Engineer: The target is a microcompartments protein from Aminomonas paucivorans: MDKALAVVELISVARGVAAADEMLKGGDVTLHVSCSVCPGKYLIVAGGQVGAVKSALKTGLAAGAEAVTDSLLLPNAHPDLFPALSGATDPGALASLGVVETMSGPAAVEGADAAAKAARVRLLEIRLGRGLGAKALFSFTGDVSEVRTAAKAAENLIAPKGLLVDLTVIPRPHKDLLPFVV

The starting binder is a nanobody: QVQLVESGGGLVQAGGSLRLSCAVSGRTSSVAIMGWFRQAPGKEREFVATISLLIDFTLYADSVKGRFTISRDTAKNMVFLQMNSLKIEDTALYYCAVSKTDFINFRNPEIDFDYWGQGTQVTVSS

Structure prediction before any mutation:
Amino acid sequence: MDKALAVVELISVARGVAAADEMLKGGDVTLHVSCSVCPGKYLIVAGGQVGAVKSALKTGLAAGAEAVTDSLLLPNAHPDLFPALSGATDPGALASLGVVETMSGPAAVEGADAAAKAARVRLLEIRLGRGLGAKALFSFTGDVSEVRTAAKAAENLIAPKGLLVDLTVIPRPHKDLLPFVV
Amino acid sequence: QVQLVESGGGLVQAGGSLRLSCAVSGRTSSVAIMGWFRQAPGKEREFVATISLLIDFTLYADSVKGRFTISRDTAKNMVFLQMNSLKIEDTALYYCAVSKTDFINFRNPEIDFDYWGQGTQVTVSS
């Protein structure tokens, strides 16, 4: 059972592949994400027990060296992060919608963790690259007051880092919107 | 909620050594990263060194690699900067800082730090 996540973003795809390999060798972790993102960046998300993830992150940062742009360690990640990263979420009935867009993958993962911990919301997606270039986003649903609380928690962590691109809350999203935002 | 007090600055000849200390008090259990930064007269504050407490990972500015060592004493809630082979260019006001999250911005580490000390002056003479 995975409890921790490590996220590394690199400016070099070749160095990123090497860093991912070193992370796998440095701890008993599962790669949830290991892929290139435009423009020429690489993103790694690894999960596992906290000790393994710490060890993997340390070896990955050493291997990535000057190519690393951002990193994140979540020693106690919210359980909803894992399905949201893989696209295997069950949002239930669509209620109010929150969408947060970030400058980097690590910021989106940290923000999603904070949002899920701050309020009774369900994460819909954490999108890392995939049509966003080097940017990322995450989305969540719940009652409007919960969505606003979750969005504020994420904003408080991300905006001071200068990594918040945009944040929106849609209290009553049109039902035909859902297939395009999950 | 977190207070930082630097000490150990002073005047030293080029080639010499100094050890800076930072005492951290208040709600220290939430501190994830500790760091040293410096500001020379007329220049912007710049990154010197950081240490992630959870993974014991250290990061150094290129200008100090091999000469400076960051370390910590968890029992005393202290962080240190051992500065060897000092150069005139190292003259600056040195700040201790802490971050509450283990998020590392490798290009601009300063932006992630929540609490800052008042600084301690280091002056390197020829």

How does it sit?

Analyst: Every structure and outcome here is computed, with predicted interface scores standing in for measured affinities. Numbering is sequential along each chain and follows no antibody scheme.

In the binder's CDR2, L54, I55 and F57 lie along a target helix bearing K54, L57 and L61. In CDR3, D102, I104 and F106 pair their backbones with a target strand at L73, S71 and T69. Binder F103 nestles among target D70, L72, P106, A107, E110, K161 and L163. Binder R107 rests on target T69, while binder I111 and D112 meet target K161, the latter through a salt bridge. The best design so far serves as the template for each variant.

Engineer: What happens with I55V/F57Y in CDR2?

Analyst: This variant is far inferior by the score. In the template, I55 touches target K54 and L57, and F57 covers target L61. With a smaller branch at 55 and a hydroxyl at 57, the binder cannot be placed reliably, and the pair does not separate the two effects.

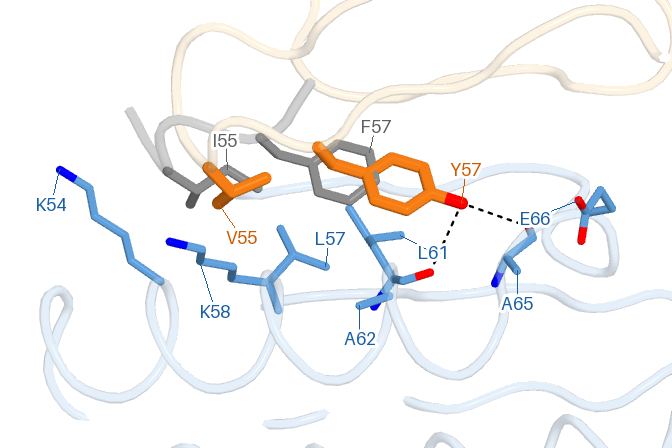
I55V/F57Y, with old side chains in gray, new ones in orange, and target residues including K54, L57 and L61 in blue. Throughout, dashed lines are the polar contacts of just the one model drawn; the text counts only contacts that most of the models share.

Engineer: And L54A, in the same loop?

Analyst: The modelled interface improves, so L54A enters the template. Leucine lies against target K54 and L73, which alanine only grazes, but contacts appear elsewhere: binder I55 with target K58, I111 with target P160, and D112 packing against target K161. The smaller side chain may let both loops settle closer.

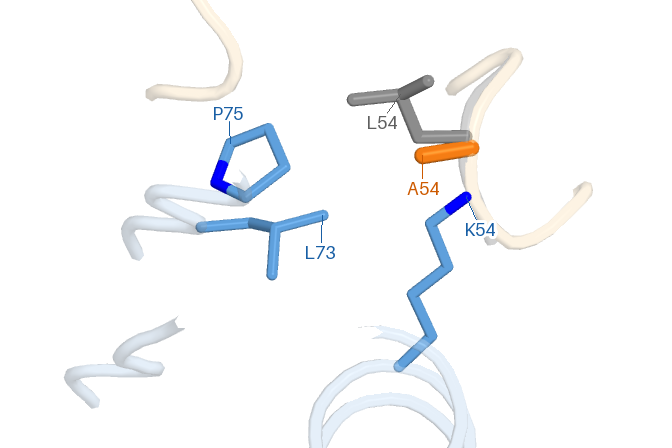
L54A beside target K54, L73 and P75.

Engineer: How does D56L in CDR2 fare?

Analyst: It is inferior by the score. Aspartate just brushes target K58, and leucine finds no lasting partner. Losing a negative charge near lysine could matter, though such sparse contacts explain little.

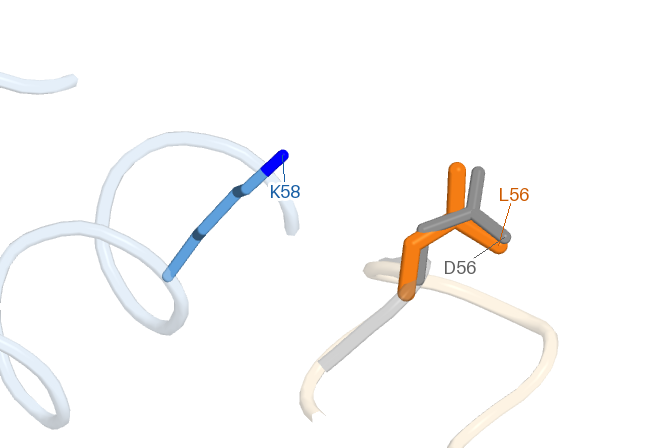
D56L near target K58.

Engineer: What about I55V alone?

Analyst: The modelled interface deteriorates sharply. The template's isoleucine fits against target K54, L57 and K58, with a backbone hydrogen bond to K58, whereas valine yields no trustworthy placement. Valine is only one carbon smaller, which suggests that isoleucine's full reach matters against this helix.

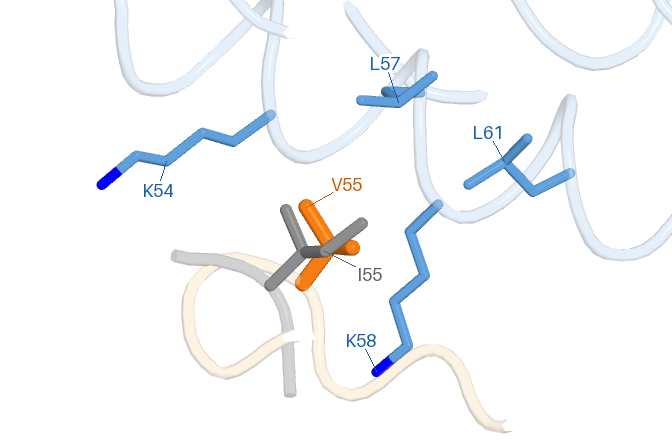
I55V with target K54, L57, K58 and L61.

Engineer: What comes of S52M/I104F, one swap in CDR2 and one in CDR3?

Analyst: The pair is superior by the score, and both swaps carry forward. Serine has no stable target contact, while methionine reaches target L61, a good match for its flexible, nonpolar chain. Position 104 keeps its backbone bond to target S71. Binder D56 also gains a backbone hydrogen bond to target K58, and F57 reaches target A62, although D112 stops packing against target K161. Better coverage of the helix is a plausible reason, but neither swap can take the credit alone.

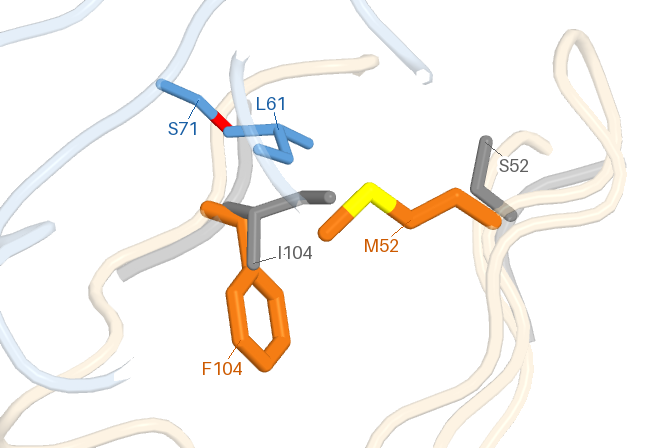
S52M/I104F with target L61 and S71.

Engineer: And F104H/F106I, both in CDR3?

Analyst: By the score, this is greatly inferior. Both backbone bonds to the strand survive, but where F106 spans target L61 and V68 through S71, isoleucine keeps only V68 and T69. Binder N105 gains a hydrogen bond to target D70, yet the recently acquired helix contacts of M52, D56 and F57 disappear. The ring at 106 may help seat CDR2, though histidine could contribute to the loss.

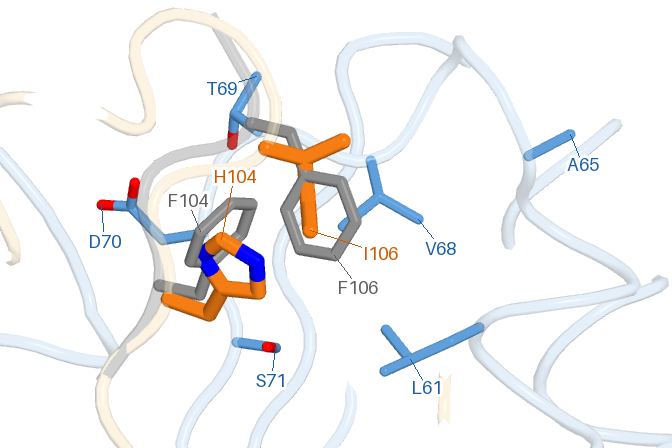
F104H/F106I with target L61, V68, T69, D70 and S71.

Engineer: What does F103Y do in CDR3?

Analyst: It improves the modelled interface and joins the template. Tyrosine preserves all of phenylalanine's packing and adds hydrogen bonds to target D70 and S104. The site appears to suit an aromatic ring tipped with a hydroxyl that can engage those polar side chains.

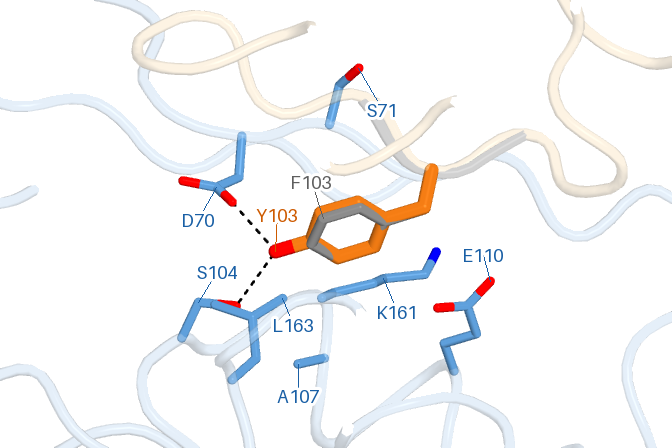
F103Y among target D70, S104, A107, E110, K161 and L163.

Engineer: How about T101V, nearby in CDR3?

Analyst: That variant is inferior by the score. Threonine hydrogen-bonds to target E110. Valine has a similar shape with a methyl in place of the hydroxyl, and merely skims target E110, L157 and K161. The missing bond is the likely cost.

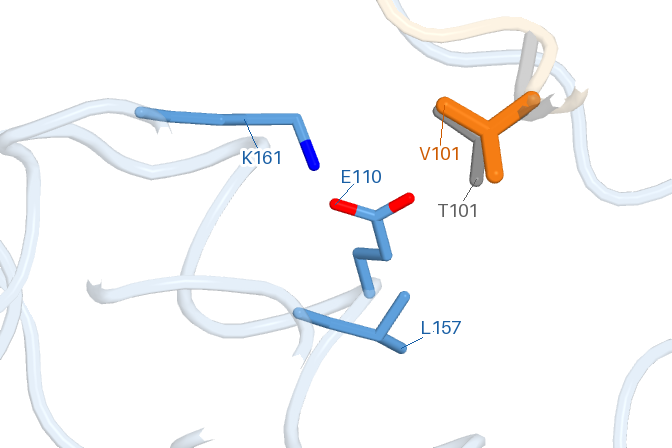
T101V with target E110, L157 and K161.

Engineer: Back in CDR2, what follows from F57N?

Analyst: The modelled interface deteriorates. Phenylalanine covers target L61 and A62, while asparagine makes only glancing contact with target K58 and L61. A small polar amide seems a poor cover for this nonpolar stretch of helix.

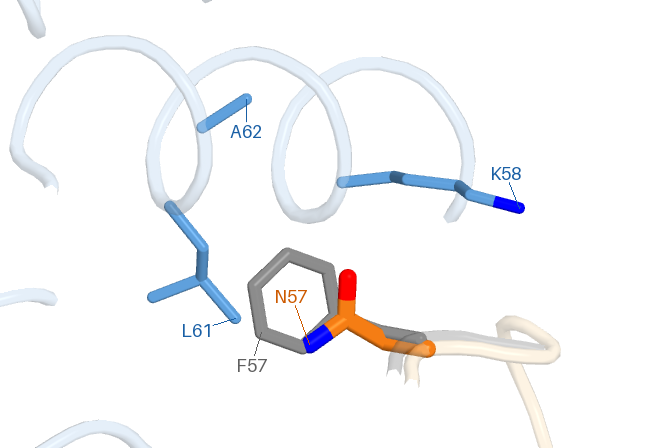
F57N beside target K58, L61 and A62.

Engineer: What about D56A/F104L, across the two loops?

Analyst: It comes out far inferior by the score. Position 56 loses its backbone bond to target K58 and only grazes target K54. The backbone at 104 now pairs with target L73 instead of S71, suggesting that the loop has slipped along the strand. Binder M52 also leaves target L61, and F57 leaves target A62. Either swap, or both, could cause the shift.

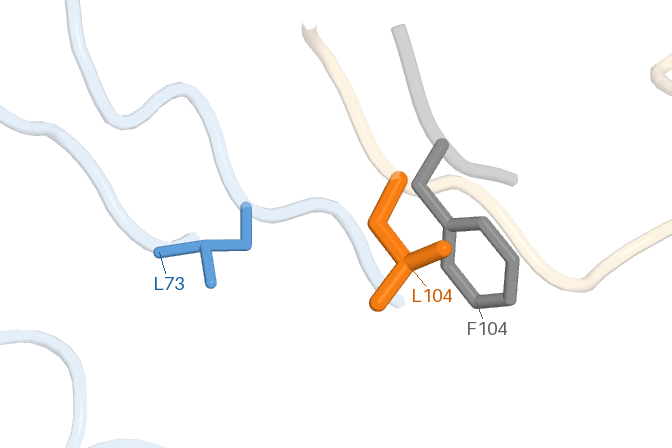
F104L near target L73, with the old binder laid onto the new pose.

Engineer: And I55Q in CDR2 with D102V in CDR3?

Analyst: With I55Q/D102V, the modelled interface deteriorates severely. In the template, I55 sits against the target helix, and D102 both packs and pairs backbones with target L73. The variant has no dependable pose, so its contacts cannot be read. Polar glutamine may suit isoleucine's place badly, but D102V is not ruled out.

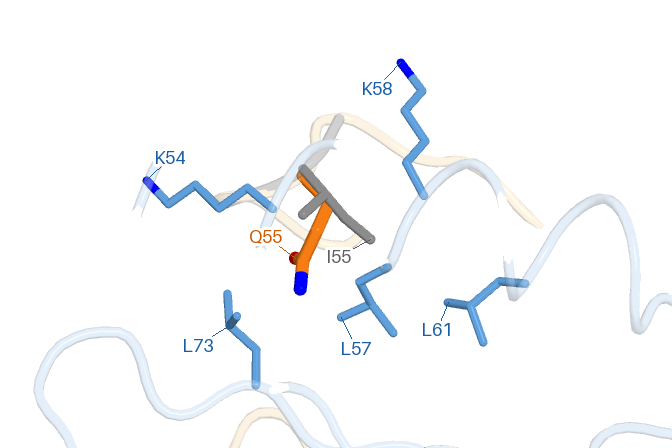
I55Q with target K54, L57, K58, L61 and L73, the variant laid onto the earlier design's pose.

Engineer: How does F106L in CDR3 turn out?

Analyst: It is much inferior by the score. Leucine retains the backbone bond to target T69 and contact with V68 through D70, but misses L61 and S71. Binder M52, D56 and F57 also lose their respective contacts with target L61, K58 and A62. A single swap now reproduces the CDR2 losses of F104H/F106I, supporting the idea that phenylalanine bridges strand and helix in a way smaller aliphatic side chains cannot.

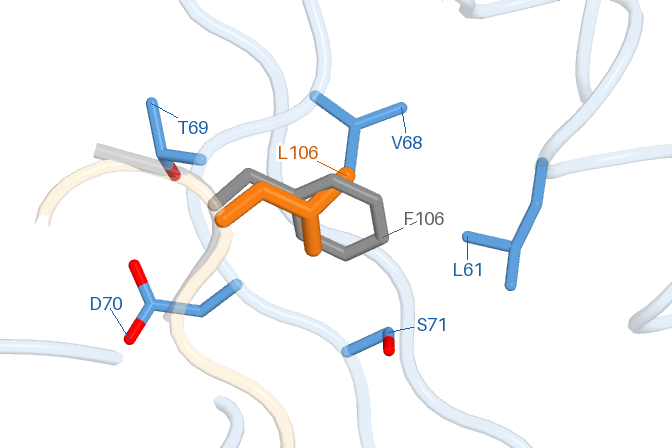
F106L with target L61, V68, T69, D70 and S71.

Engineer: What is the result of D56I/Y103M, in CDR2 and CDR3?

Analyst: The modelled interface deteriorates a great deal. Isoleucine keeps the backbone bond to target K58. Methionine retains much of tyrosine's packing but gives up the hydrogen bonds to target D70 and S104, along with packing against D70 and L163. A salt bridge from binder D112 to target K161 does not compensate. The visible losses are at 103, although D56I also removes a charge.

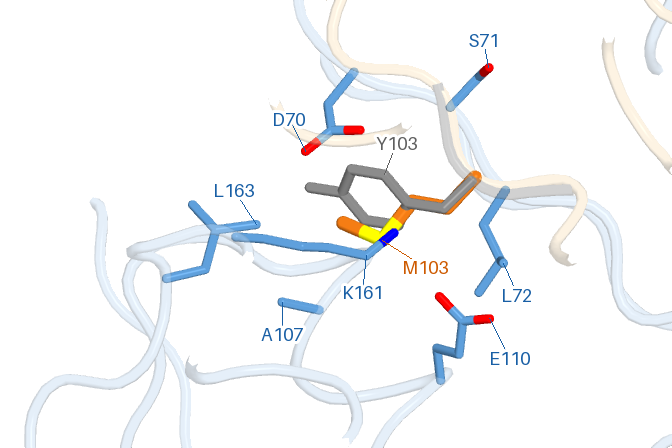
Y103M among target D70, L72, A107, E110, K161 and L163.

Engineer: And D102N in CDR3?

Analyst: The score is essentially level, and the template keeps aspartate. Asparagine makes the same backbone bond and packing contact with target L73, so the negative charge appears dispensable here.

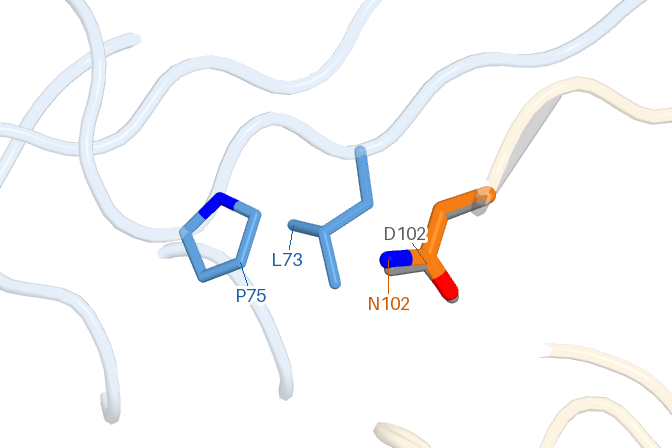
D102N beside target L73 and P75.

Engineer: What about I55T/I111L, again one swap per loop?

Analyst: This pair is inferior by a wide margin in the score. Threonine preserves the contacts at 55, while leucine only brushes target P160 and K161, where I111 rests against K161. Binder A54 gains contact with target K54, and D56 loses its bond to target K58. These modest changes do not fully explain so large a drop or show which swap is responsible.

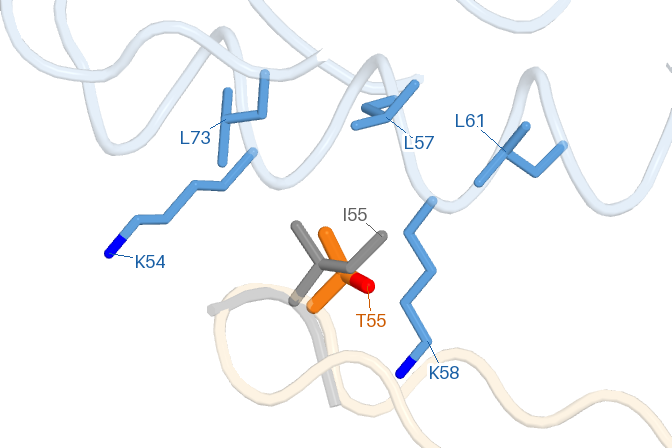
I55T with target K54, L57, K58, L61 and L73.

Engineer: How does F57N/Y103L, in CDR2 and CDR3, compare?

Analyst: The modelled interface deteriorates heavily. Asparagine again gives up the ring's packing against target L61 and A62. Leucine, like methionine at 103, loses the hydrogen bonds to target D70 and S104 and the packing against D70 and L163. Binder D56 loses its backbone bond too. Binder T101 gains packing against target E110, and D112 a salt bridge to target K161, but these fall short. Since F57N alone costs less, Y103L probably adds to the damage.

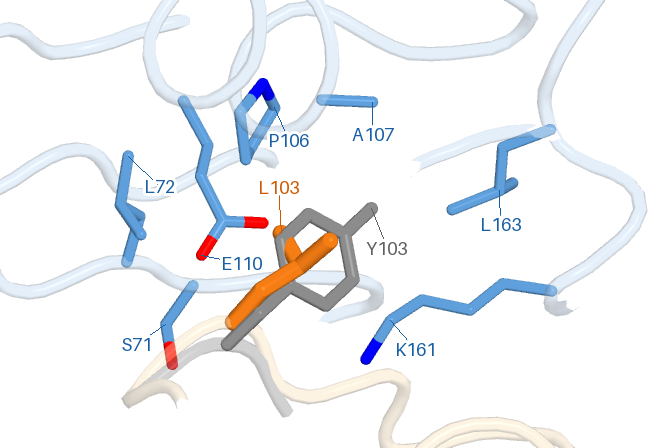
Y103L among target L72, P106, A107, E110, K161 and L163.

Engineer: Which design is best overall?

Analyst: The one carrying S52M/L54A/F103Y/I104F, which is far superior to the start by the score and has a confidently predicted interface: QVQLVESGGGLVQAGGSLRLSCAVSGRTSSVAIMGWFRQAPGKEREFVATIMLAIDFTLYADSVKGRFTISRDTAKNMVFLQMNSLKIEDTALYYCAVSKTDYFNFRNPEIDFDYWGQGTQVTVSS

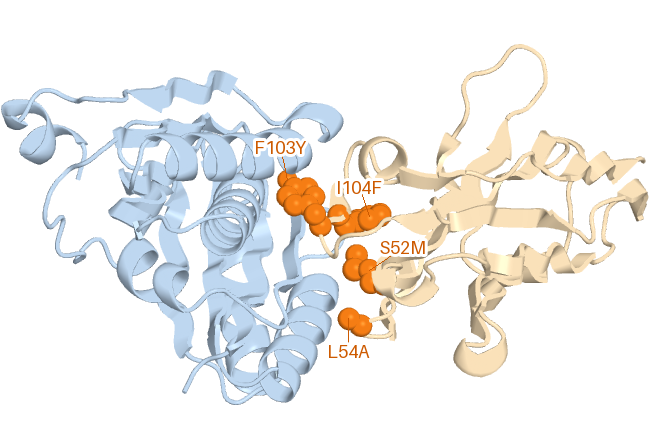
The whole final complex, with the target in pale blue, the binder in pale orange and side chains that differ from the start as orange spheres.

Engineer: What does this target want from a binder?

Analyst: The predictions favor a CDR3 that pairs its backbone with the target strand through positions 102, 104 and 106. They prefer tyrosine at 103, combining ring packing with hydrogen bonds to target D70 and S104, and phenylalanine at 106, reaching from the strand to target L61. Threonine at 101 supplies a hydroxyl for target E110, while 102 accepts aspartate or asparagine.

Against the target helix, they favor nonpolar bulk from binder I55 and F57, with a small alanine at 54 and aspartate over leucine at 56. Binder M52 and F104 are supported as a pair, and the case for keeping I111 rests only on a double swap.

The predictions argue against shortening I55, removing the hydroxyl at 101, or replacing the rings at 57, 103 and 106. Even conservative swaps such as I55V and F106L are costly, so side-chain shape appears to matter alongside hydrophobicity.